# Changing an antibody at the surface of a RadC-like JAB domain

A tryptophan in a loop near the target's N-terminus offered a broad aromatic face at one side of the binding site. Nearby lay a second tryptophan and a C-terminal stretch running from a strand through a short helix to the tail. The target was a RadC-like JAB domain-containing protein from Sphingobium, possibly just one domain of it, and the binder was an antibody Fv. All structures and outcomes here were computed, and none was measured in an assay.

Target sequence: MAKLDLLILDAAWRPRDRVPLVDDWRAVIGRLLALDGRWLALHQQRLGDAPALPHPADIAVTRALTRRLHPLDMRLADHMIEAGETRFSFRAAGLL

Starting antibody: VH: EVQLVQSGAEVKKPGESLKISCKASGYTFTRYNMGWVRQMPGKGLEWMGIIVPALSLTRYSPSFQGQVTISADKSISTAYLQWSSLKASDTAMYYCARQAQGEVYFEYWGQGTLVTVSS VL: DIQMTQSPSSLSASVGDRVTITCQASQDIKISLNWYQQKPGKAPKLLIYDADKLHTGVPSRFSGSGSGTDFTLTISSLQPEDIATYYCQQYFPGKPSTFGQGTKVEIK

Predicted structure:
């Protein structure tokens, strides 16, 4: 599939920390809380030469993540997909 | 080089339909998103919506949802803005604009299409 | 929706003057702000993105600053070709993008 990381953004919205998005959500939350993450970005590194376009599963992940983060007063600023020379931003496309 | 060439000015009456175009060249059309921006006479810029051509996915500003249709024809690298029934308040300059890849800002703009709707 | 209010709505300045234009957001938008220049009869052109990053090819007399709710576009030494209307644009996630109402800059 792809490598998924949560980037913790500073006040200038620059990445300051990176947390792998793994299946163990409790572990992920623990890391986010320890690093005081309020604004996050989802970074998806796709393998191969396929264009950086979202699949339905990628959209579902972002929707689920947004819902899980909301009660923690955490927000997703973007979901960025990189694939070779191409990039896709959920925010730019109005999907966030 | 990157160019966005819009269709010519239109003079229409209320109730008529209209479809204006934005032909893109100098880049791979399906790799970039295309937005539409309205500018009413003497007024500022208004974000209308955006299309992701590769996905045929559109997103509209709430002010324009249901008022216009944004579409694209990938085979001729062309984006469209369409009204089913024009109103006098639709009189404006309409720009197409291409986002930078993976960014929200508009990097390249068309020359604009002036639409005049009057009785 | 996030409202963007620009000040002033218009100004006149002499060649060589320092010009400042402000943009205020109705909520904290971090650095999610772009500046565009629109010369009379022309399409807009990107100047600044992410509040303070100069777009390629834009003269260095243009600069942007600010974060949160208050943002400034500065022209350090106004030139005749800078006659234009300047717009800020916010792109904060979860809300439709919006532009400020514009600031018209004239030479006098």
């Amino acid at each position: 599939m792809a490598k998924l990381d949560l980037l913790i953004l500073d006040a200038a919205w620059r990445p300051r920390d990176r947390v792998p998005l793994v299946d163990d959500w409790r572990a992920v939350i623990g890391r986010l809380l320890a690093l005081d993450g309020r604004w996050l970005a989802l970074h998806q590194q796709r393998l191969g030469d396929a264009p950086a376009l979202p699949h339905p599963a990628d959209i579902a992940v972002t929707r689920a993540l947004t819902r899980r983060l909301h009660p923690l007063d955490m927000r997703l600023a973007d979901h960025m997909i990189e694939a070779g020379e191409t990039r896709f931003s959920f925010r730019a496309a109005g999907l966030l | 080089e990157v160019q966005l060439v819009q269709s010519g000015a239109e003079v229409k009456k209320p109730g008529e339909s209209l479809k204006i175009s934005c032909k893109a060249s100098g880049y791979t059309f399906t790799r970039y998103n295309m937005g539409w921006v309205r500018q009413m006479p003497g007024k500022g810029l208004e974000w209308m919506g955006i299309i992701v051509p590769a996905l045929s996915l559109t997103r509209y500003s709430p002010s324009f949802q249901g008022q216009v249709t944004i579409s694209a024809d990938k085979s001729i690298s062309t984006a469209y803005l369409q009204w089913s029934s024009l109103k006098a308040s639709d009189t404006a300059m309409y720009y197409c604009a291409r986002q930078a890849q993976g960014e929200v800002y508009f990097e390249y703009w068309g020359q604009g299409t002036l639409v005049t709707v009057s009785s | 929706d996030i409202q963007m209010t620009q000040s002033p709505s218009s100004l006149s300045a002499s060649v060589g003057d320092r010009v400042t234009i402000t943009c205020q957001a109705s909520q904290d938008i971090k650095i999610s702000l772009n500046w565009y220049q629109q010369k009379p009869g022309k399409a807009p052109k990107l100047l600044i993105y992410d509040a303070d990053k100069l777009h390629t090819g834009v003269p260095s007399r243009f600069s942007g600053s600010g974060s949160g709710t208050d943002f400034t576009l500065t022209i350090s030494s106004l030139q005749p070709e800078d006659i234009a209307t300047y717009y800020c644009q916010q792109y904060f996630p979860g809300k439709p993008s919006t532009f400020g109402q514009g600031t018209k800059v004239e030479i006098k």

H: marks heavy-chain residues and L: light-chain residues, while target residues carry no prefix. Numbering runs sequentially along each chain. Each trial was built on, and compared with, the best design so far, called the parent.

## Trial 1: H:A54->M and H:Q99->W

H:A54 in CDR-H2 rested against L53, while H:Q99 in CDR-H3 lay on A92 and hydrogen-bonded to its backbone. With methionine and tryptophan in their places, the antibody was far less likely to bind, by the model. No reliable pose emerged. Both replacements were larger, and tryptophan lacks glutamine's amide, so crowding or a lost hydrogen bond may have been responsible.

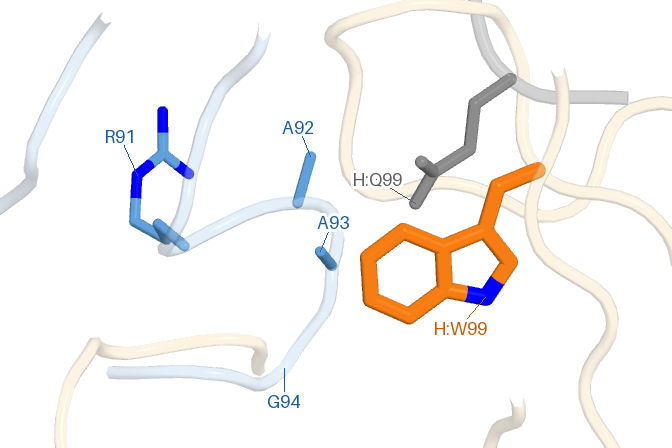
H:Q99->W near R91, A92, A93 and G94, with the old side chain gray, the new one orange and target residues blue. Throughout, dashed lines are the polar contacts of just the one model drawn; some don't hold up in repeat predictions, and the text doesn't count them.

## Trial 2: L:S32->R and L:G94->A

L:S32 in CDR-L1 grazed W13 and R91, and L:G94 in CDR-L3 made a backbone-to-backbone hydrogen bond with L96. The model rated the arginine and alanine variant less likely to bind. Alanine kept the backbone bond. Arginine packed against W13 and R91, while L:I31 lost its contact with W13. Placing a positive charge beside R91 plausibly cost more than the added packing returned.

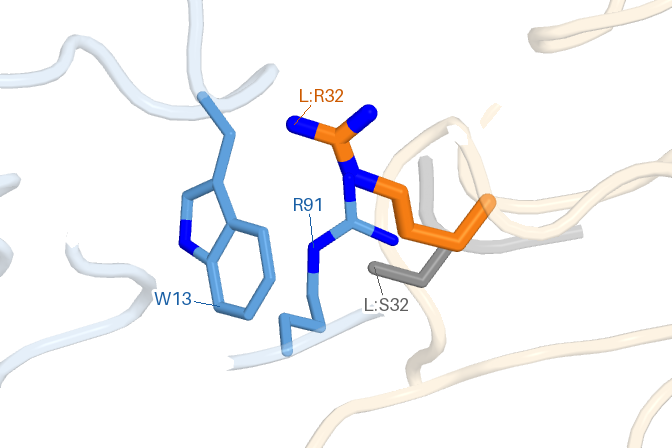
L:S32->R beside W13 and R91.

## Trial 3: H:N33->Y, H:L57->I and L:Y91->W

H:N33 in CDR-H1 lightly touched A92 and A93, H:L57 brushed L95, and L:Y91 leaned on R91. After these changes, binding was far less likely by the model, which could not place the antibody with confidence. Two larger aromatic groups may have overfilled the space around the short helix, though no single change could be blamed.

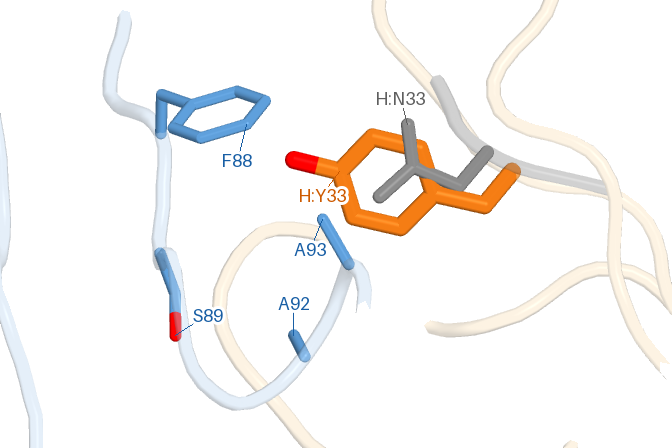
H:N33->Y near F88, S89, A92 and A93.

## Trial 4: H:I50->T and H:L55->P

H:I50 only skimmed A92 and A93, whereas H:L55 packed against P54. Threonine and proline here left the design less likely to bind, by the model. Threonine made no lasting contact, and proline only grazed L53 and P54. H:V52 lost A93 and H:A54 lost L53, while H:Q101 shifted from T86 toward F88 and S89. The smaller side chains, along with proline's backbone constraint, probably loosened the hydrophobic packing of CDR-H2.

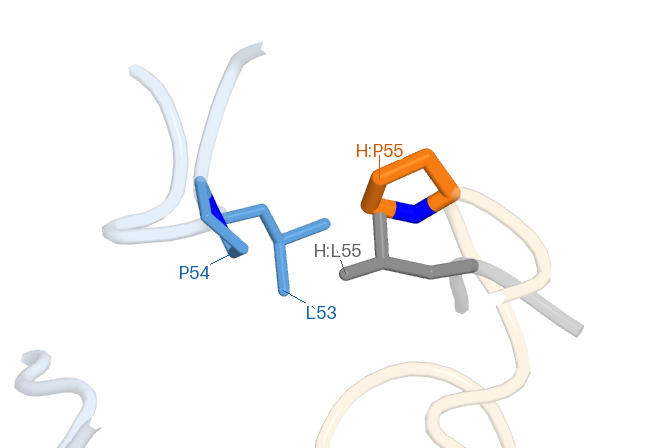
H:L55->P beside L53 and P54.

## Trial 5: L:S32->Y and L:F92->W

L:S32 sat at the fringe of W13 and R91, and L:F92 in CDR-L3 packed against both W13 and W39. The model judged the variant with tyrosine and tryptophan far less likely to bind, and it found no dependable pose. Aromatic rings often pack well on tryptophan, but enlarging two nearby side chains may have demanded more room than this patch had.

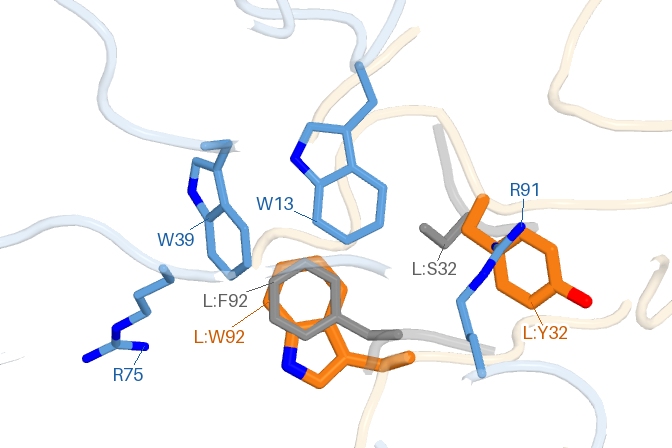
L:F92->W and L:S32->Y near W13, W39, R75 and R91.

## Trial 6: H:N33->G, L:S32->E and L:F92->L

These changes replaced the asparagine bordering A92 and A93, the serine bordering W13 and R91, and the phenylalanine spanning the tryptophans. By the model, the result was far less likely to bind. Glutamate might in principle have paired with R91, but there was no trustworthy pose to inspect. Losing the phenylalanine ring or the asparagine side chain could have outweighed any such attraction.

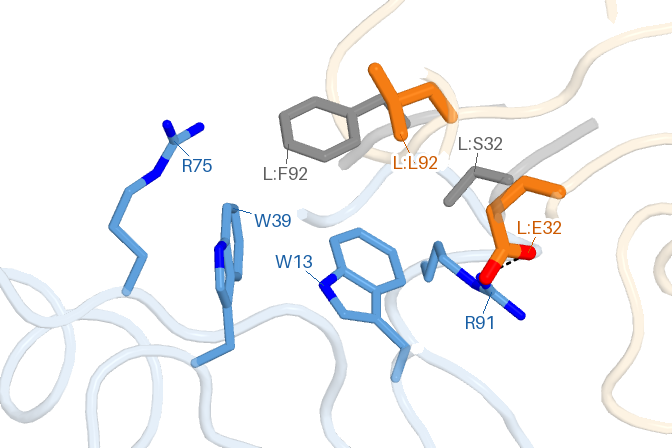
L:F92->L and L:S32->E near W13, W39, R75 and R91.

## Trial 7: H:L57->F, H:Q101->L and L:P93->T

H:L57 made slight contact with L95. H:Q101 lay along T86 and R87, hydrogen-bonding to R87 through both its backbone and its side chain. L:P93 packed against W13, A77 and R91. This combination was more likely to bind, by the model, and became the parent.

Phenylalanine covered G94 and L95. Leucine kept the packing and the bond from its own backbone, giving up the side-chain bond. Threonine hydrogen-bonded to the A77 backbone and packed against A77, R91 and L96. Elsewhere, L:I31 left W13, and L:K53 no longer sat near the like-charged R14. Better coverage of the tail and the new polar bond may both have helped.

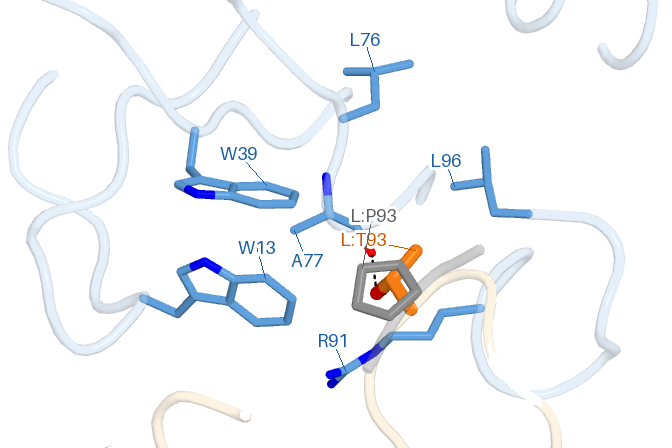
L:P93->T among W13, A77, R91 and L96.

## Trial 8: H:F57->L, H:E103->D and L:F92->L

H:F57 covered G94 and L95, H:E103 formed a salt bridge with R87, and L:F92 bridged W13 and W39. Shrinking all three made binding far less likely, by the model. Aspartate preserved the salt bridge, but the leucine at H:57 reached only L95, and the one at L:92 only W13.

The heavy chain also resettled. H:L55 and H:L101 gained contact with F88, but H:V52 lost it, H:R31 left T86, and H:Q99 lost its bond to A92. The flat rings seemed to provide coverage that leucine could not.

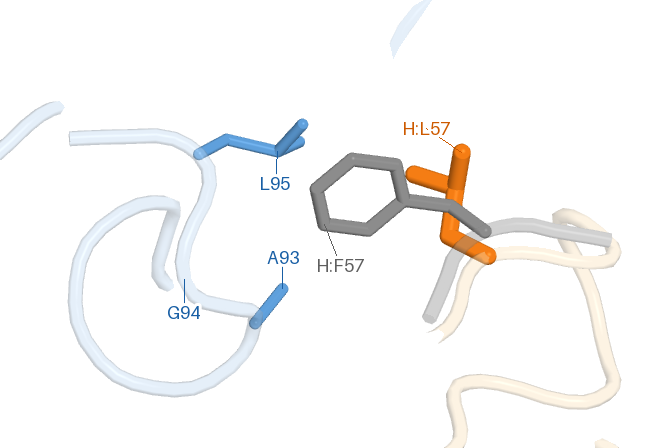
H:F57->L beside A93, G94 and L95.

## Trial 9: H:R31->K and H:N33->D

In CDR-H1, H:R31 rested on T86, and H:N33 lightly touched F88, A92 and A93. With lysine and aspartate, the design was far less likely to bind according to the model, and its pose was uncertain. Both changes looked conservative, but aspartate would put a charge against a nonpolar patch. That was a plausible penalty, although the lysine may also have contributed.

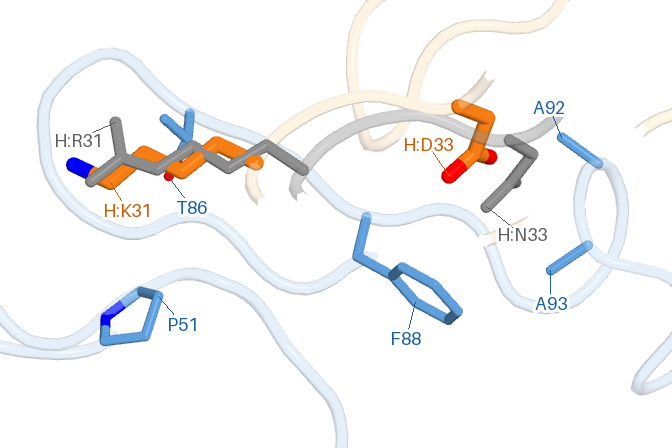
H:R31->K and H:N33->D near P51, T86, F88, A92 and A93.

## Trial 10: H:V104->Y and L:G94->M

H:V104 in CDR-H3 packed against R91 and A92, and L:G94 held L96 backbone to backbone. The model found the tyrosine and methionine variant far less likely to bind. Tyrosine kept the packing and hydrogen-bonded to D78, S89 and R91. Methionine reached A92 but lost the L96 bond. Although L:K95 now touched L96, L:S32 lost a hydrogen bond to R91, L:T93 lost its bond to A77, and L:I31 left A12. The bulkier residues apparently gained their contacts by disturbing the light chain's fit.

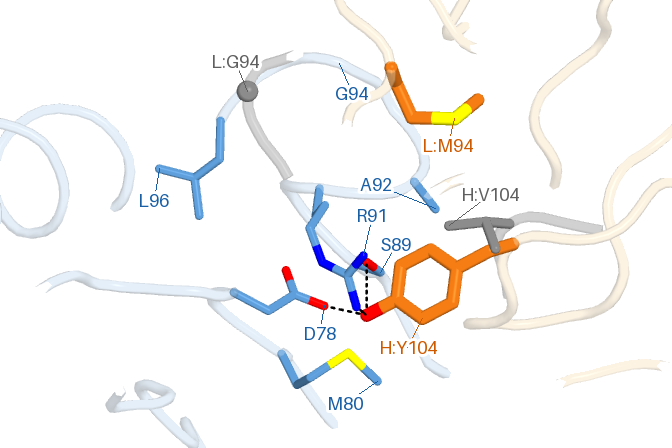
H:V104->Y and L:G94->M near D78, S89, R91, A92 and L96.

## Trial 11: H:L55->Y and L:F92->D

H:L55 lay against P54, and L:F92 against W13 and W39. Tyrosine and aspartate yielded an antibody that was far less likely to bind, by the model. No convincing pose was found. Aspartate would bring a charge to the tryptophans and remove their aromatic partner, while tyrosine may have fitted poorly beside P54.

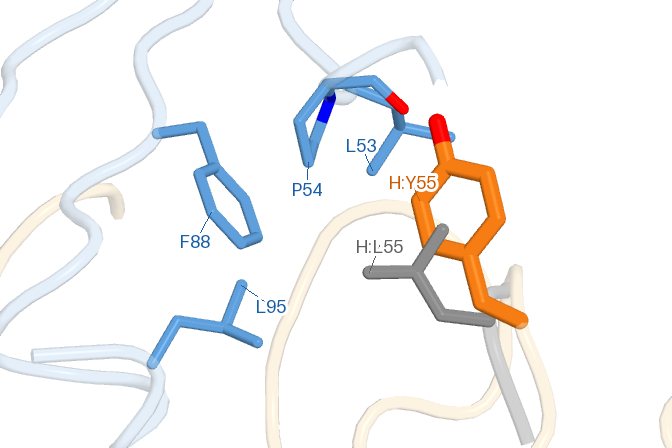
H:L55->Y, laid onto the parent's pose, near L53, P54, F88 and L95.

## Trial 12: H:V104->T and L:I31->M

H:V104 sat against R91 and A92, and L:I31 in CDR-L1 against A12. By the model, the threonine and methionine variant was more likely to bind, so both changes were carried forward. Each new residue kept its predecessor's partners, and L:Y91 gained packing on A92. Threonine has nearly valine's shape, and its hydroxyl may have suited the polar surroundings of R91, but the contacts did little to explain the gain.

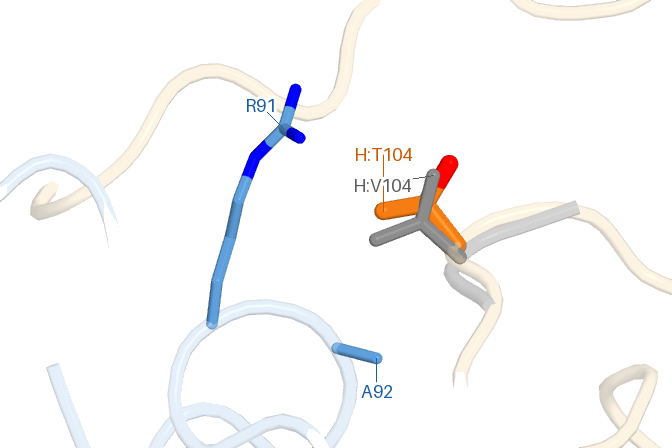
H:V104->T beside R91 and A92.

## Trial 13: H:T30->A, H:R59->M and H:G102->T

H:T30 brushed L53, H:R59 lay on G94 and hydrogen-bonded to its backbone, and H:G102 skimmed R87 and S89. The changed antibody was far less likely to bind, in the model's estimate.

Alanine made no steady contact, methionine touched G94 without the bond, and threonine pressed against M80, R87 and F88. Other heavy-chain residues picked up contacts with F88 and A93, but H:V52 lost F88 and H:Q99 lost its A92 bond, as in trial 8. Adding a side chain at H:102 may have pushed CDR-H3 out of position.

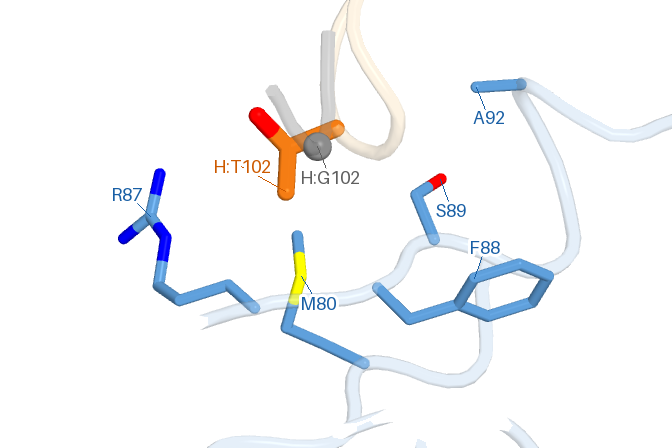
H:G102->T among M80, R87, F88, S89 and A92.

## Trial 14: H:R31->Y and L:Y91->V

H:R31 packed against T86. L:Y91 packed on A92, hydrogen-bonded to the A92 backbone, and used its own backbone to bond to R91. With tyrosine at H:31 and valine at L:91, binding was more likely by the model, and this design became the parent. The new tyrosine reached P51 as well as T86. Valine kept only the backbone bond to R91. A ring against proline is a favorable pairing and may have helped, though the two changes were not tested separately.

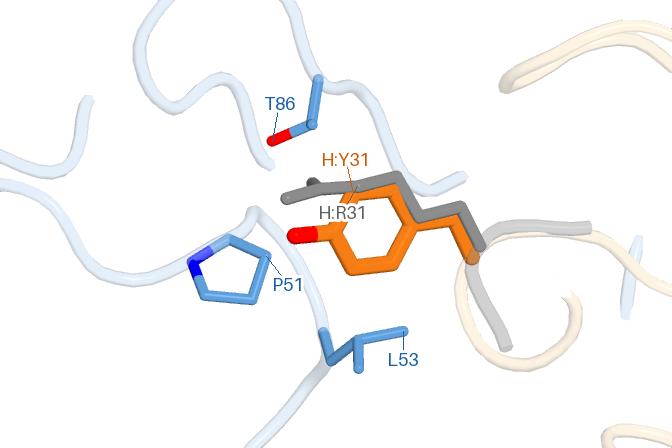
H:R31->Y near P51, L53 and T86.

## Trial 15: H:G102->L and L:T93->S

H:G102 lay just within reach of R87, F88 and S89. L:T93 nestled among W13, A77, R91 and L96, hydrogen-bonding to R91 and the A77 backbone. The model considered the leucine and serine variant far less likely to bind and gave it no credible pose. Serine retained a hydroxyl but lacked threonine's methyl group for packing. Leucine may have crowded the target's strand, consistent with trial 13.

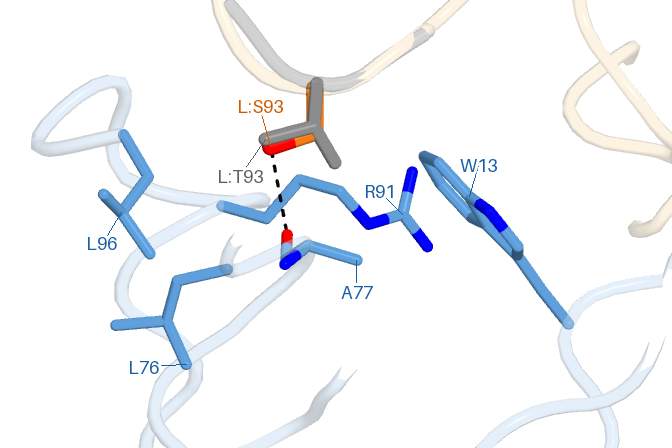
L:T93->S among W13, L76, A77, R91 and L96.

## Trial 16: H:T30->I and H:R59->N

H:T30 grazed L53, and H:R59 hydrogen-bonded to the G94 backbone. With isoleucine and asparagine, the design was about as likely to bind as the parent, by the model, and the parent was kept. Isoleucine packed against L53, while asparagine only brushed A93 and G94. H:I50 replaced H:N33 against A93, and L:D52 formed a salt bridge with R14. Either the gains offset the losses or the arginine's bond had mattered little.

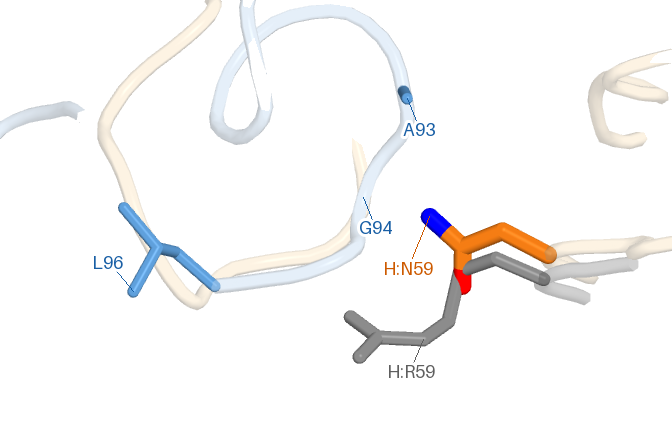
H:R59->N near A93, G94 and L96.

## The resulting design

The best design came from trial 14. It carried H:R31->Y, H:L57->F, H:Q101->L, H:V104->T, L:I31->M, L:Y91->V and L:P93->T. By the model, it was far more likely to bind than the starting antibody, and its interface was predicted with confidence.

Final antibody: VH: EVQLVQSGAEVKKPGESLKISCKASGYTFTYYNMGWVRQMPGKGLEWMGIIVPALSFTRYSPSFQGQVTISADKSISTAYLQWSSLKASDTAMYYCARQALGETYFEYWGQGTLVTVSS VL: DIQMTQSPSSLSASVGDRVTITCQASQDIKMSLNWYQQKPGKAPKLLIYDADKLHTGVPSRFSGSGSGTDFTLTISSLQPEDIATYYCQQVFTGKPSTFGQGTKVEIK

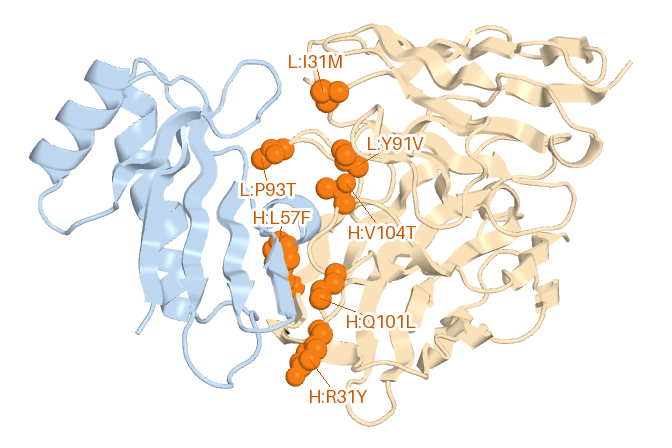
The whole final complex, with the target pale blue, the binder pale orange and side chains that differ from the start as orange spheres.

## What this target wants from a binder

Because every trial combined changes, preferences at single positions remain inferences. The predictions favored aromatic rings at three places: L:F92 across W13 and W39, H:F57 over G94 and L95, and H:Y31 against P51 and T86. Aliphatic residues filled in around them, with H:V52 on F88 and A93, H:A54 on L53, H:L55 on P54, H:L101 along T86 and R87, and L:M31 on A12.

Around R91 and A92, the predictions favored compact residues, namely L:S32, L:V91, L:T93 and H:T104. Uncharged polar groups and main-chain atoms met the target's exposed backbone, with H:Q99 bonding to A92, L:T93 to A77 and L:G94 to L96. H:E103 supplied a negative charge for R87.

The predictions disfavored designs that added bulk beside the short helix, placed a charge at L:32 or H:33, or gave a side chain to the glycines at H:102 and L:94. Every design that replaced L:F92, H:N33 or H:L55 was also predicted to be less likely to bind. New contacts were a poor trade when they came with the loss of the hydrogen bonds to A92, A77 or L96.